Interviewer: How does a small helical binder cover a site where hydrophobic side chains lie among charged ones? The target is a DUF1826 domain-containing protein from Pseudomonadota.

Target sequence: MDTVHLHHQGNERRPLLVIDDFWPDPEMLREDAAALRLGEIGPHYPGVRAEVPARLAETMRRRIAPLLATHFGFDPAPSVSEAYYSLVTTPPAALAPIQRLPHFDGVEPRRIALLLFLGHGAQGGTAFYRQRETGFESVDADRLDRFKATLEEGVRTHGMPDPAYIAGDTPLYERIALQPGAFNRALVYPGNTLHCAHLPPEVVLSADPLAGRLTLNLFLFDD

Starting binder, 64 residues: KIPDTEREFEEAVLMLVEYPQLLALRHKAEMSGSPEAMANYERKMASFSRRYAEFARLWNKRHG

Predicted complex (target, then binder):
Amino acid sequence: MDTVHLHHQGNERRPLLVIDDFWPDPEMLREDAAALRLGEIGPHYPGVRAEVPARLAETMRRRIAPLLATHFGFDPAPSVSEAYYSLVTTPPAALAPIQRLPHFDGVEPRRIALLLFLGHGAQGGTAFYRQRETGFESVDADRLDRFKATLEEGVRTHGMPDPAYIAGDTPLYERIALQPGAFNRALVYPGNTLHCAHLPPEVVLSADPLAGRLTLNLFLFDD
Amino acid sequence: KIPDTEREFEEAVLMLVEYPQLLALRHKAEMSGSPEAMANYERKMASFSRRYAEFARLWNKRHG
Repeated sequence: MDTVHLHHQGNERRPLLVIDDFWPDPEMLREDAAALRLGEIGPHYPGVRAEVPARLAETMRRRIAPLLATHFGFDPAPSVSEAYYSLVTTPPAALAPIQRLPHFDGVEPRRIALLLFLGHGAQGGTAFYRQRETGFESVDADRLDRFKATLEEGVRTHGMPDPAYIAGDTPLYERIALQPGAFNRALVYPGNTLHCAHLPPEVVLSADPLAGRLTLNLFLFDD
Repeated sequence: KIPDTEREFEEAVLMLVEYPQLLALRHKAEMSGSPEAMANYERKMASFSRRYAEFARLWNKRHG
């Protein structure tokens, strides 16, 4: 991890790390993913995933632990909750409504997402959003009911989201940041922020880990 | 009238909020080591998965 860039995003000034050259052997990770059988895991991800081995996930947790202490105030680092190799595969026309909207990983304050880009082609990135009516850029337990009610009311007023990966400002959401993907770049950010993948048309939606938009997703949290 | 589209979206919003809470429940059950807590998570996730599958099927039929 020779190059680490810290950003403070939006009005809430939430930290985000961009870490270039994150892993010593990113090609080994691509080969690992290619040897696995990726399938649907959970209803919200528009593609296929396979679990990352627990030892690898824990090594990555330990690798970023000093940065979490320094930039997030998380000491010790939160526990590994989930870790996946992920491929976005769902065509825009097949997206369920919730796949067309920004999401958050959970409401816990000590929640961290790491997203490692492992594709060689166009990667897109990750975009971060503000719910316009509330001004919320993140969703904690106190905000959850208001976030939900505001989203329901917003659809009544502005209509359903288009069957597309969200790609900027909408009637309901303002894009507050866009972090480009790059091979062997990791993004590290609070998991309770409103975010989603940024997937412009040049991104290949293949289920082949060596041809598609392969990422490794690590999710940390504790009580 | 357009009754089902708005209701379908309200259900989708509930699921968007509910799914992360279920994943948190799984993690807490795993950390506790309690077979009963894990079984509770499994029941809730199975119920959620059935509701989501039915919602997605109806949504795709209406908008596909």

Designer: It has to shield nonpolar surface from water without stranding the nearby charges. Every structure and binding effect here is a computed estimate, and none has been checked by experiment.

Interviewer: Each mutant is compared with the working design, initially that starting binder. What about H27F+F48M, one replacement in each helix?

Designer: The pair is expected to hurt. Binder H27 lies against target S81 and F221 and hydrogen-bonds to the F221 backbone, while binder F48 rests on target P43. The mutant cannot be placed reliably, and neither replacement can be blamed alone.

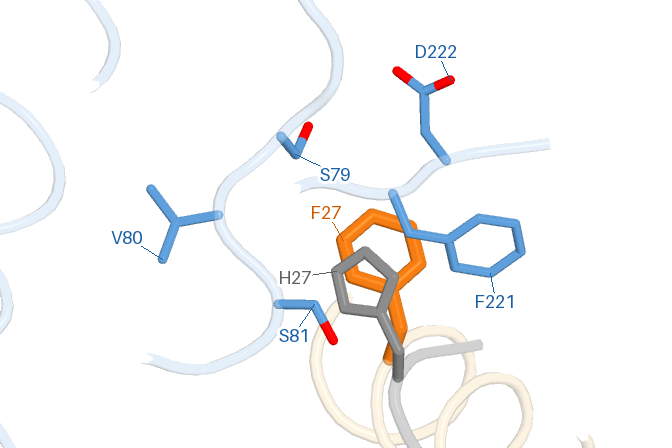
H27F, with the old side chain gray, the new one orange, and target residues including S81 and F221 blue. These views use one predicted model apiece and draw its polar contacts as dashes; the text follows the consensus of the predictions, so the two can differ.

Interviewer: And Y19W+H27V, both in the first helix?

Designer: Little change is expected. Binder Y19 covers target G42, P43 and H44, whereas tryptophan keeps only H44. Valine gives up the histidine's contacts and merely grazes target V107 and A141. The binder shifts, and its E6 and K28 lose their salt bridges, so the contacts don't explain the tie.

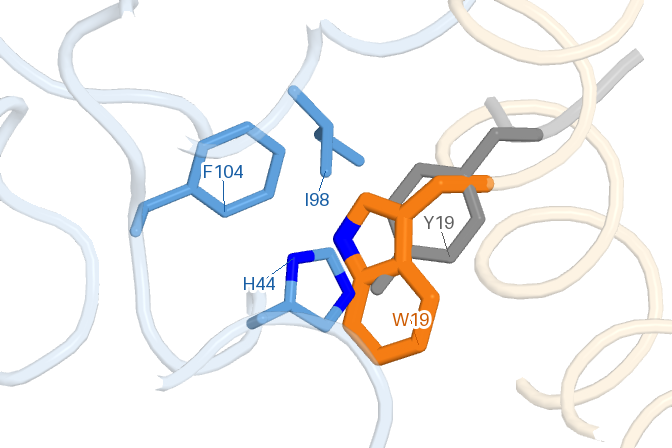
Y19W near target H44, I98 and F104, with the old binder overlaid on the new pose.

Interviewer: What does E10D do?

Designer: It is expected to be neutral. This first-helix glutamate forms a salt bridge with target R156, while the shorter aspartate has no lasting partner. That bridge seems dispensable.

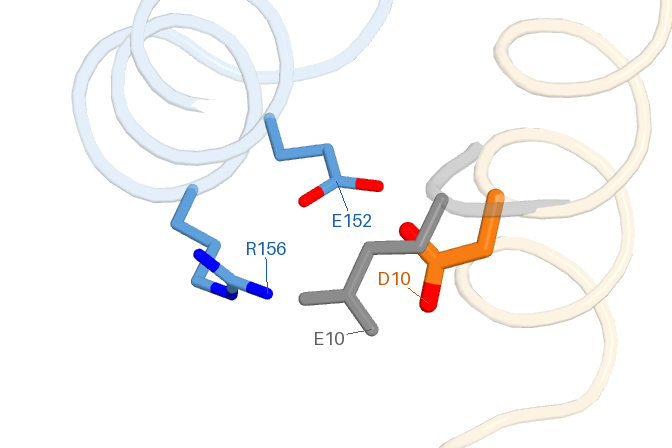
E10D beside target E152 and R156.

Interviewer: How about V13E+F55M?

Designer: This mutant is expected to hurt. Binder V13 nestles among target K148, L151 and E152, and F55, on the binder's second helix, meets target P97. No dependable arrangement emerges afterward. Burying a charge at position 13 could be costly, but its effect isn't isolated.

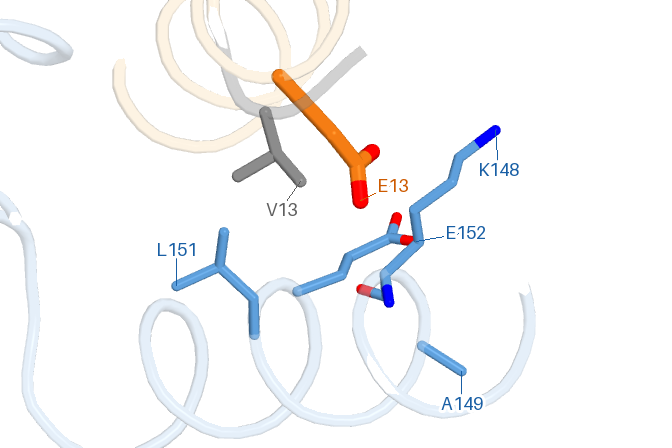
V13E among target K148, A149, L151 and E152.

Interviewer: What happens with F9W?

Designer: No real difference is expected. Early in the first helix, the phenylalanine touches target L151, V155 and M160. The larger tryptophan retains the latter two, and binder E6 loses its salt bridge to target R156. Extra ring area apparently buys nothing.

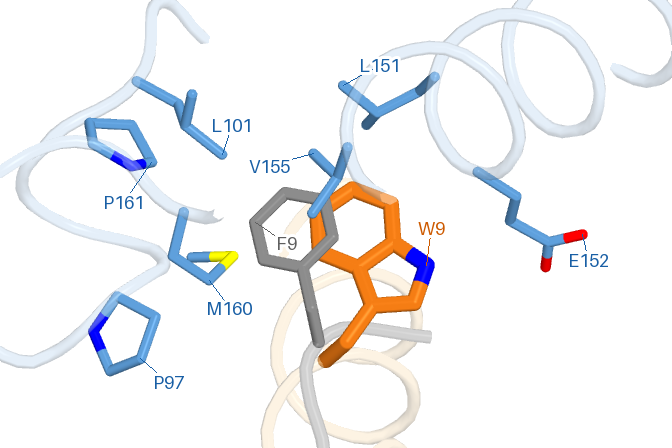
F9W near target L151, V155 and M160.

Interviewer: And L14E?

Designer: That is expected to help, and it enters the working design. The first-helix leucine only brushes target K148 and E152. Glutamate lies against K148 and forms a salt bridge with it, which probably outweighs repulsion from E152. Binder W59 also gains contact with target A96.

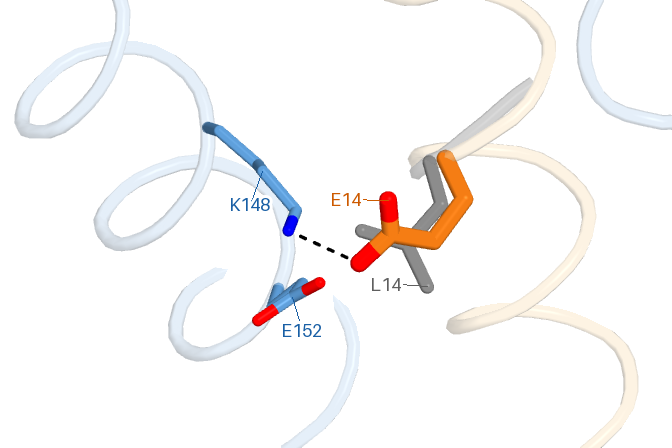
L14E beside target K148 and E152.

Interviewer: What about E14Q+L23R?

Designer: Together they are expected to help, and both carry forward. Glutamine stays against target K148, giving up the salt bridge but also the like charge near target E152. Farther along the helix, leucine simply touches target E82, whereas arginine pairs with its charge, despite target R111 nearby. Binder R26 gains a hydrogen bond to the backbone of target S81. Either replacement could supply the benefit.

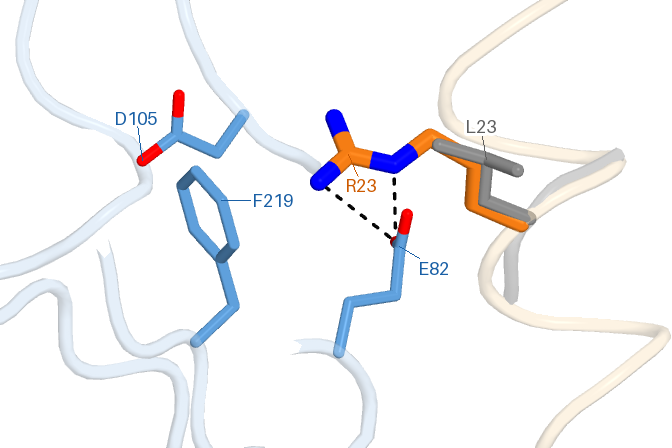
L23R with target E82, D105 and F219.

Interviewer: How does Y19I+P20S fare?

Designer: It is expected to hurt badly. In the working design, binder Y19 spans the target loop from G42 to H44, and binder P20 meets target H44 and D105. The mutant has no trustworthy placement. Losing the aromatic ring, proline's rigid shape, or both might be responsible.

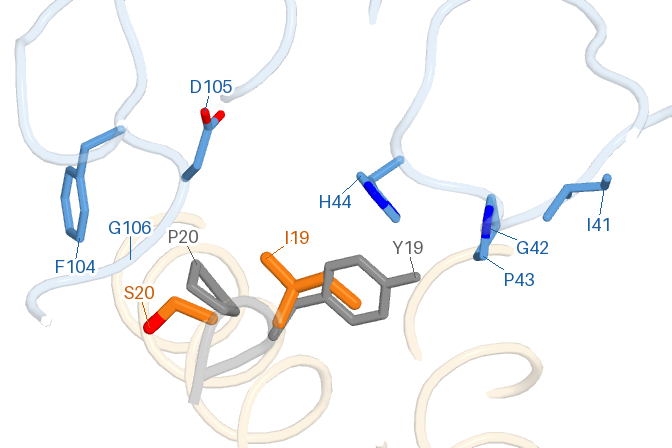
Y19I+P20S near target G42, P43, H44, F104 and D105.

Interviewer: And R23H?

Designer: Histidine is expected to hurt. It still touches target E82, but a hydrogen bond takes the place of the salt bridge, and binder R26 loses its bond to target S81. Since histidine is shorter and mostly uncharged, this acidic spot seems to prefer a long, positive side chain.

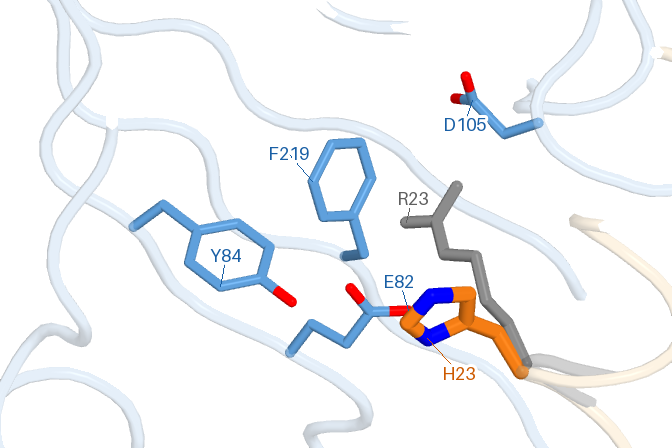
R23H with target E82, Y84, D105 and F219.

Interviewer: What comes of E10W+Y19F?

Designer: The combination is expected to hurt. Tryptophan lies against target E152 and R156 but cannot keep glutamate's salt bridge to R156, and binder E6 no longer rests on that arginine. Phenylalanine preserves the tyrosine's loop contacts. That points tentatively to bulk at position 10, though the missing hydroxyl could matter too.

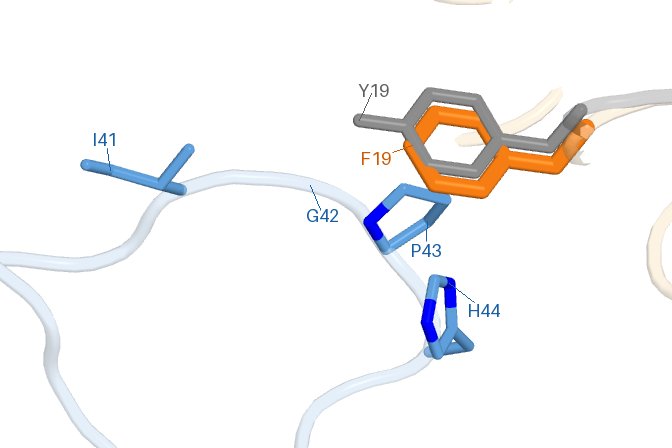
Y19F beside target I41, G42, P43 and H44.

Interviewer: What about E6D+Q14M?

Designer: These are expected to hurt a great deal. Binder E6 forms a salt bridge with target R156, and binder Q14 leans on target K148. Neither new side chain holds a contact. Aspartate may be too short, and methionine lacks a good hydrogen-bonding group for lysine, but their shares can't be separated.

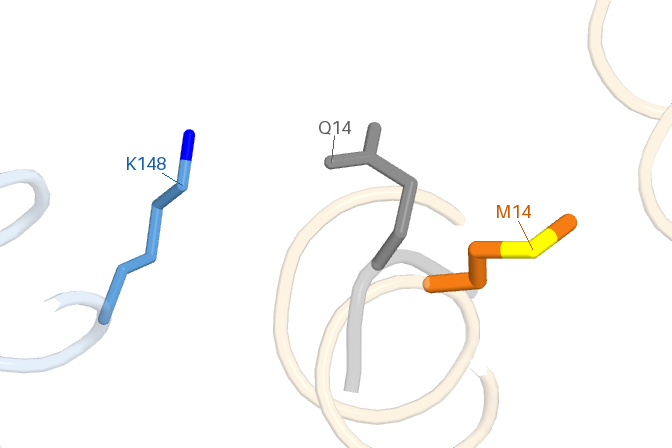
Q14M beside target K148.

Interviewer: And F48R, in the second helix?

Designer: On its own, it is expected to hurt severely. Phenylalanine sits on target P43, while arginine finds no stable partner, and binder Y19 also loses target G42 and P43. Aromatic faces suit proline rings, so binder F48 plausibly helps seat this whole patch.

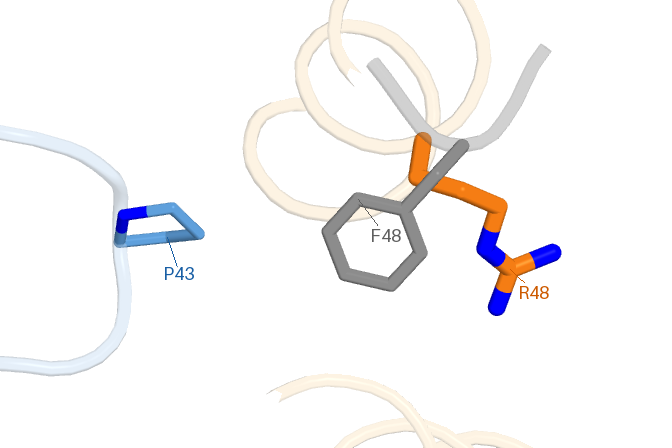
F48R next to target P43.

Interviewer: What does K28R do?

Designer: It is expected to help, and the working design takes it on. Late in the first helix, lysine touches target F221 and pairs with target D223. Arginine does both and adds a salt bridge to target E108, probably because its broad charged group can serve both acids.

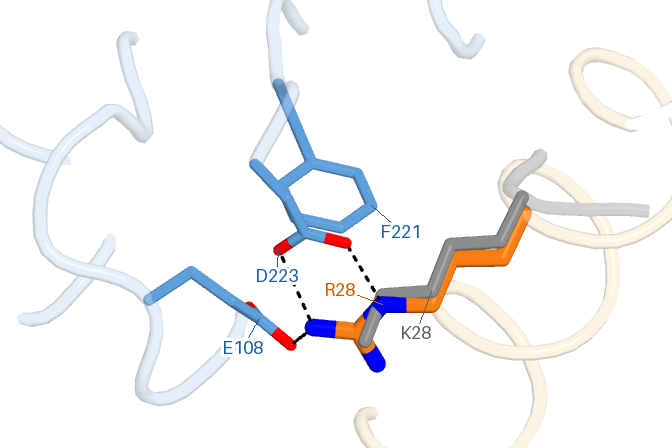
K28R among target E108, F221 and D223.

Interviewer: How about F9I?

Designer: Isoleucine is expected to help, so it stays. By now the phenylalanine contacts target V155 and M160, and isoleucine instead meets E152, V155 and R156 along the target helix. Binder Q14 gains a hydrogen bond to target K148, and binder L16 reaches target L101. With tryptophan neutral, a compact, branched shape may simply fit better than a ring.

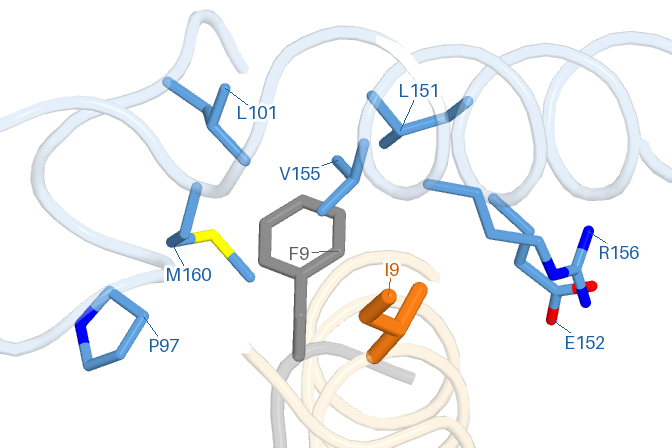
F9I near target E152, V155, R156 and M160.

Interviewer: And D4M+M15F?

Designer: This pair is expected to help and joins the working design. In the binder's opening loop, aspartate has no consistent contact, while methionine settles on hydrophobic target V155 and M160. Binder position 15 only skims the target either way, and binder E10 loses its salt bridge. The new nonpolar contact is a plausible cause, although neither replacement appears alone.

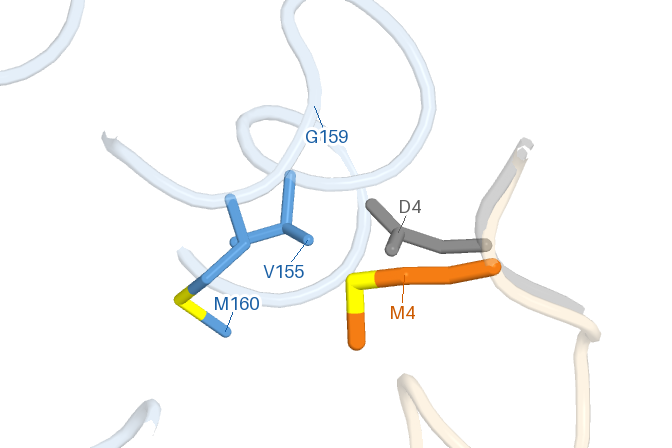
D4M with target V155, G159 and M160.

Interviewer: What about Y19I by itself?

Designer: It is expected to make little difference, so tyrosine stays. Isoleucine keeps target H44 and lets go of P43. This casts suspicion on P20S, or the combination, in the earlier Y19I+P20S mutant, though the surrounding binder has changed since.

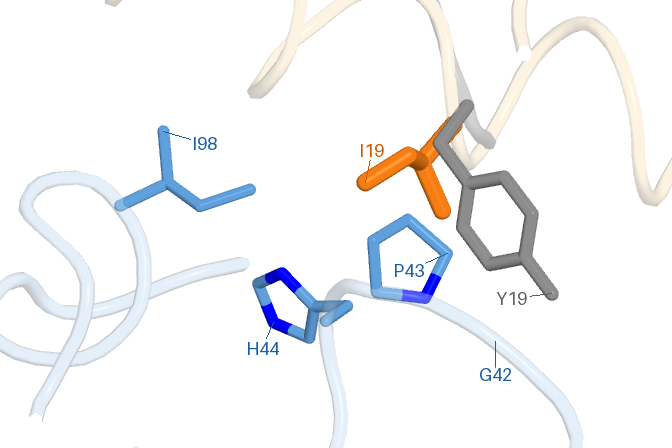
Y19I near target G42, P43, H44 and I98.

Interviewer: Which design comes out best overall?

Designer: The one carrying D4M+F9I+L14Q+M15F+L23R+K28R. Together these are expected to help greatly relative to the start, and the interface is modelled with confidence.

Its sequence: KIPMTEREIEEAVQFLVEYPQLRALRHRAEMSGSPEAMANYERKMASFSRRYAEFARLWNKRHG

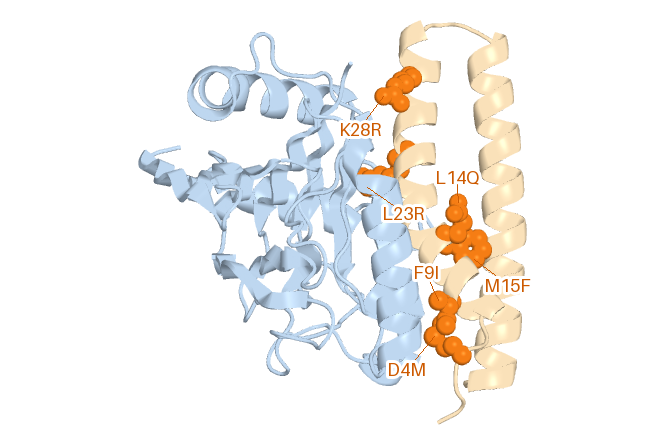
The final complex, with the target pale blue, the binder pale orange, and side chains that differ from the start as orange spheres.

Interviewer: So what does this target want from a binder?

Designer: The predictions favor a first helix that combines fitted nonpolar side chains with long polar ones. Compact I9, V13 and V17 on the binder follow the target helix from L144 to R156, and binder M4 extends the coverage to target M160. Binder L16 meets target I98 and L101, and binder P20 meets target F104 and D105. From the second helix, aromatic F48 and Y52 cover target P43, while F55 and W59 cover target P97.

For the charged surface, they favor arginine at binder position 23, facing target E82 and D105, and at 28, facing target E108 and D223. Binder E6 pairs with target R156, and binder Q14 and H27 hydrogen-bond to target K148 and the F221 backbone, respectively.

Binder positions 10 and 19 tolerate some change. The clearest things to avoid are arginine at 48 and histidine at 23. On evidence from paired replacements only, the predictions also discourage a charge at 13, tryptophan at 10, serine at 20, and giving up the polar contacts at 6 and 14 together.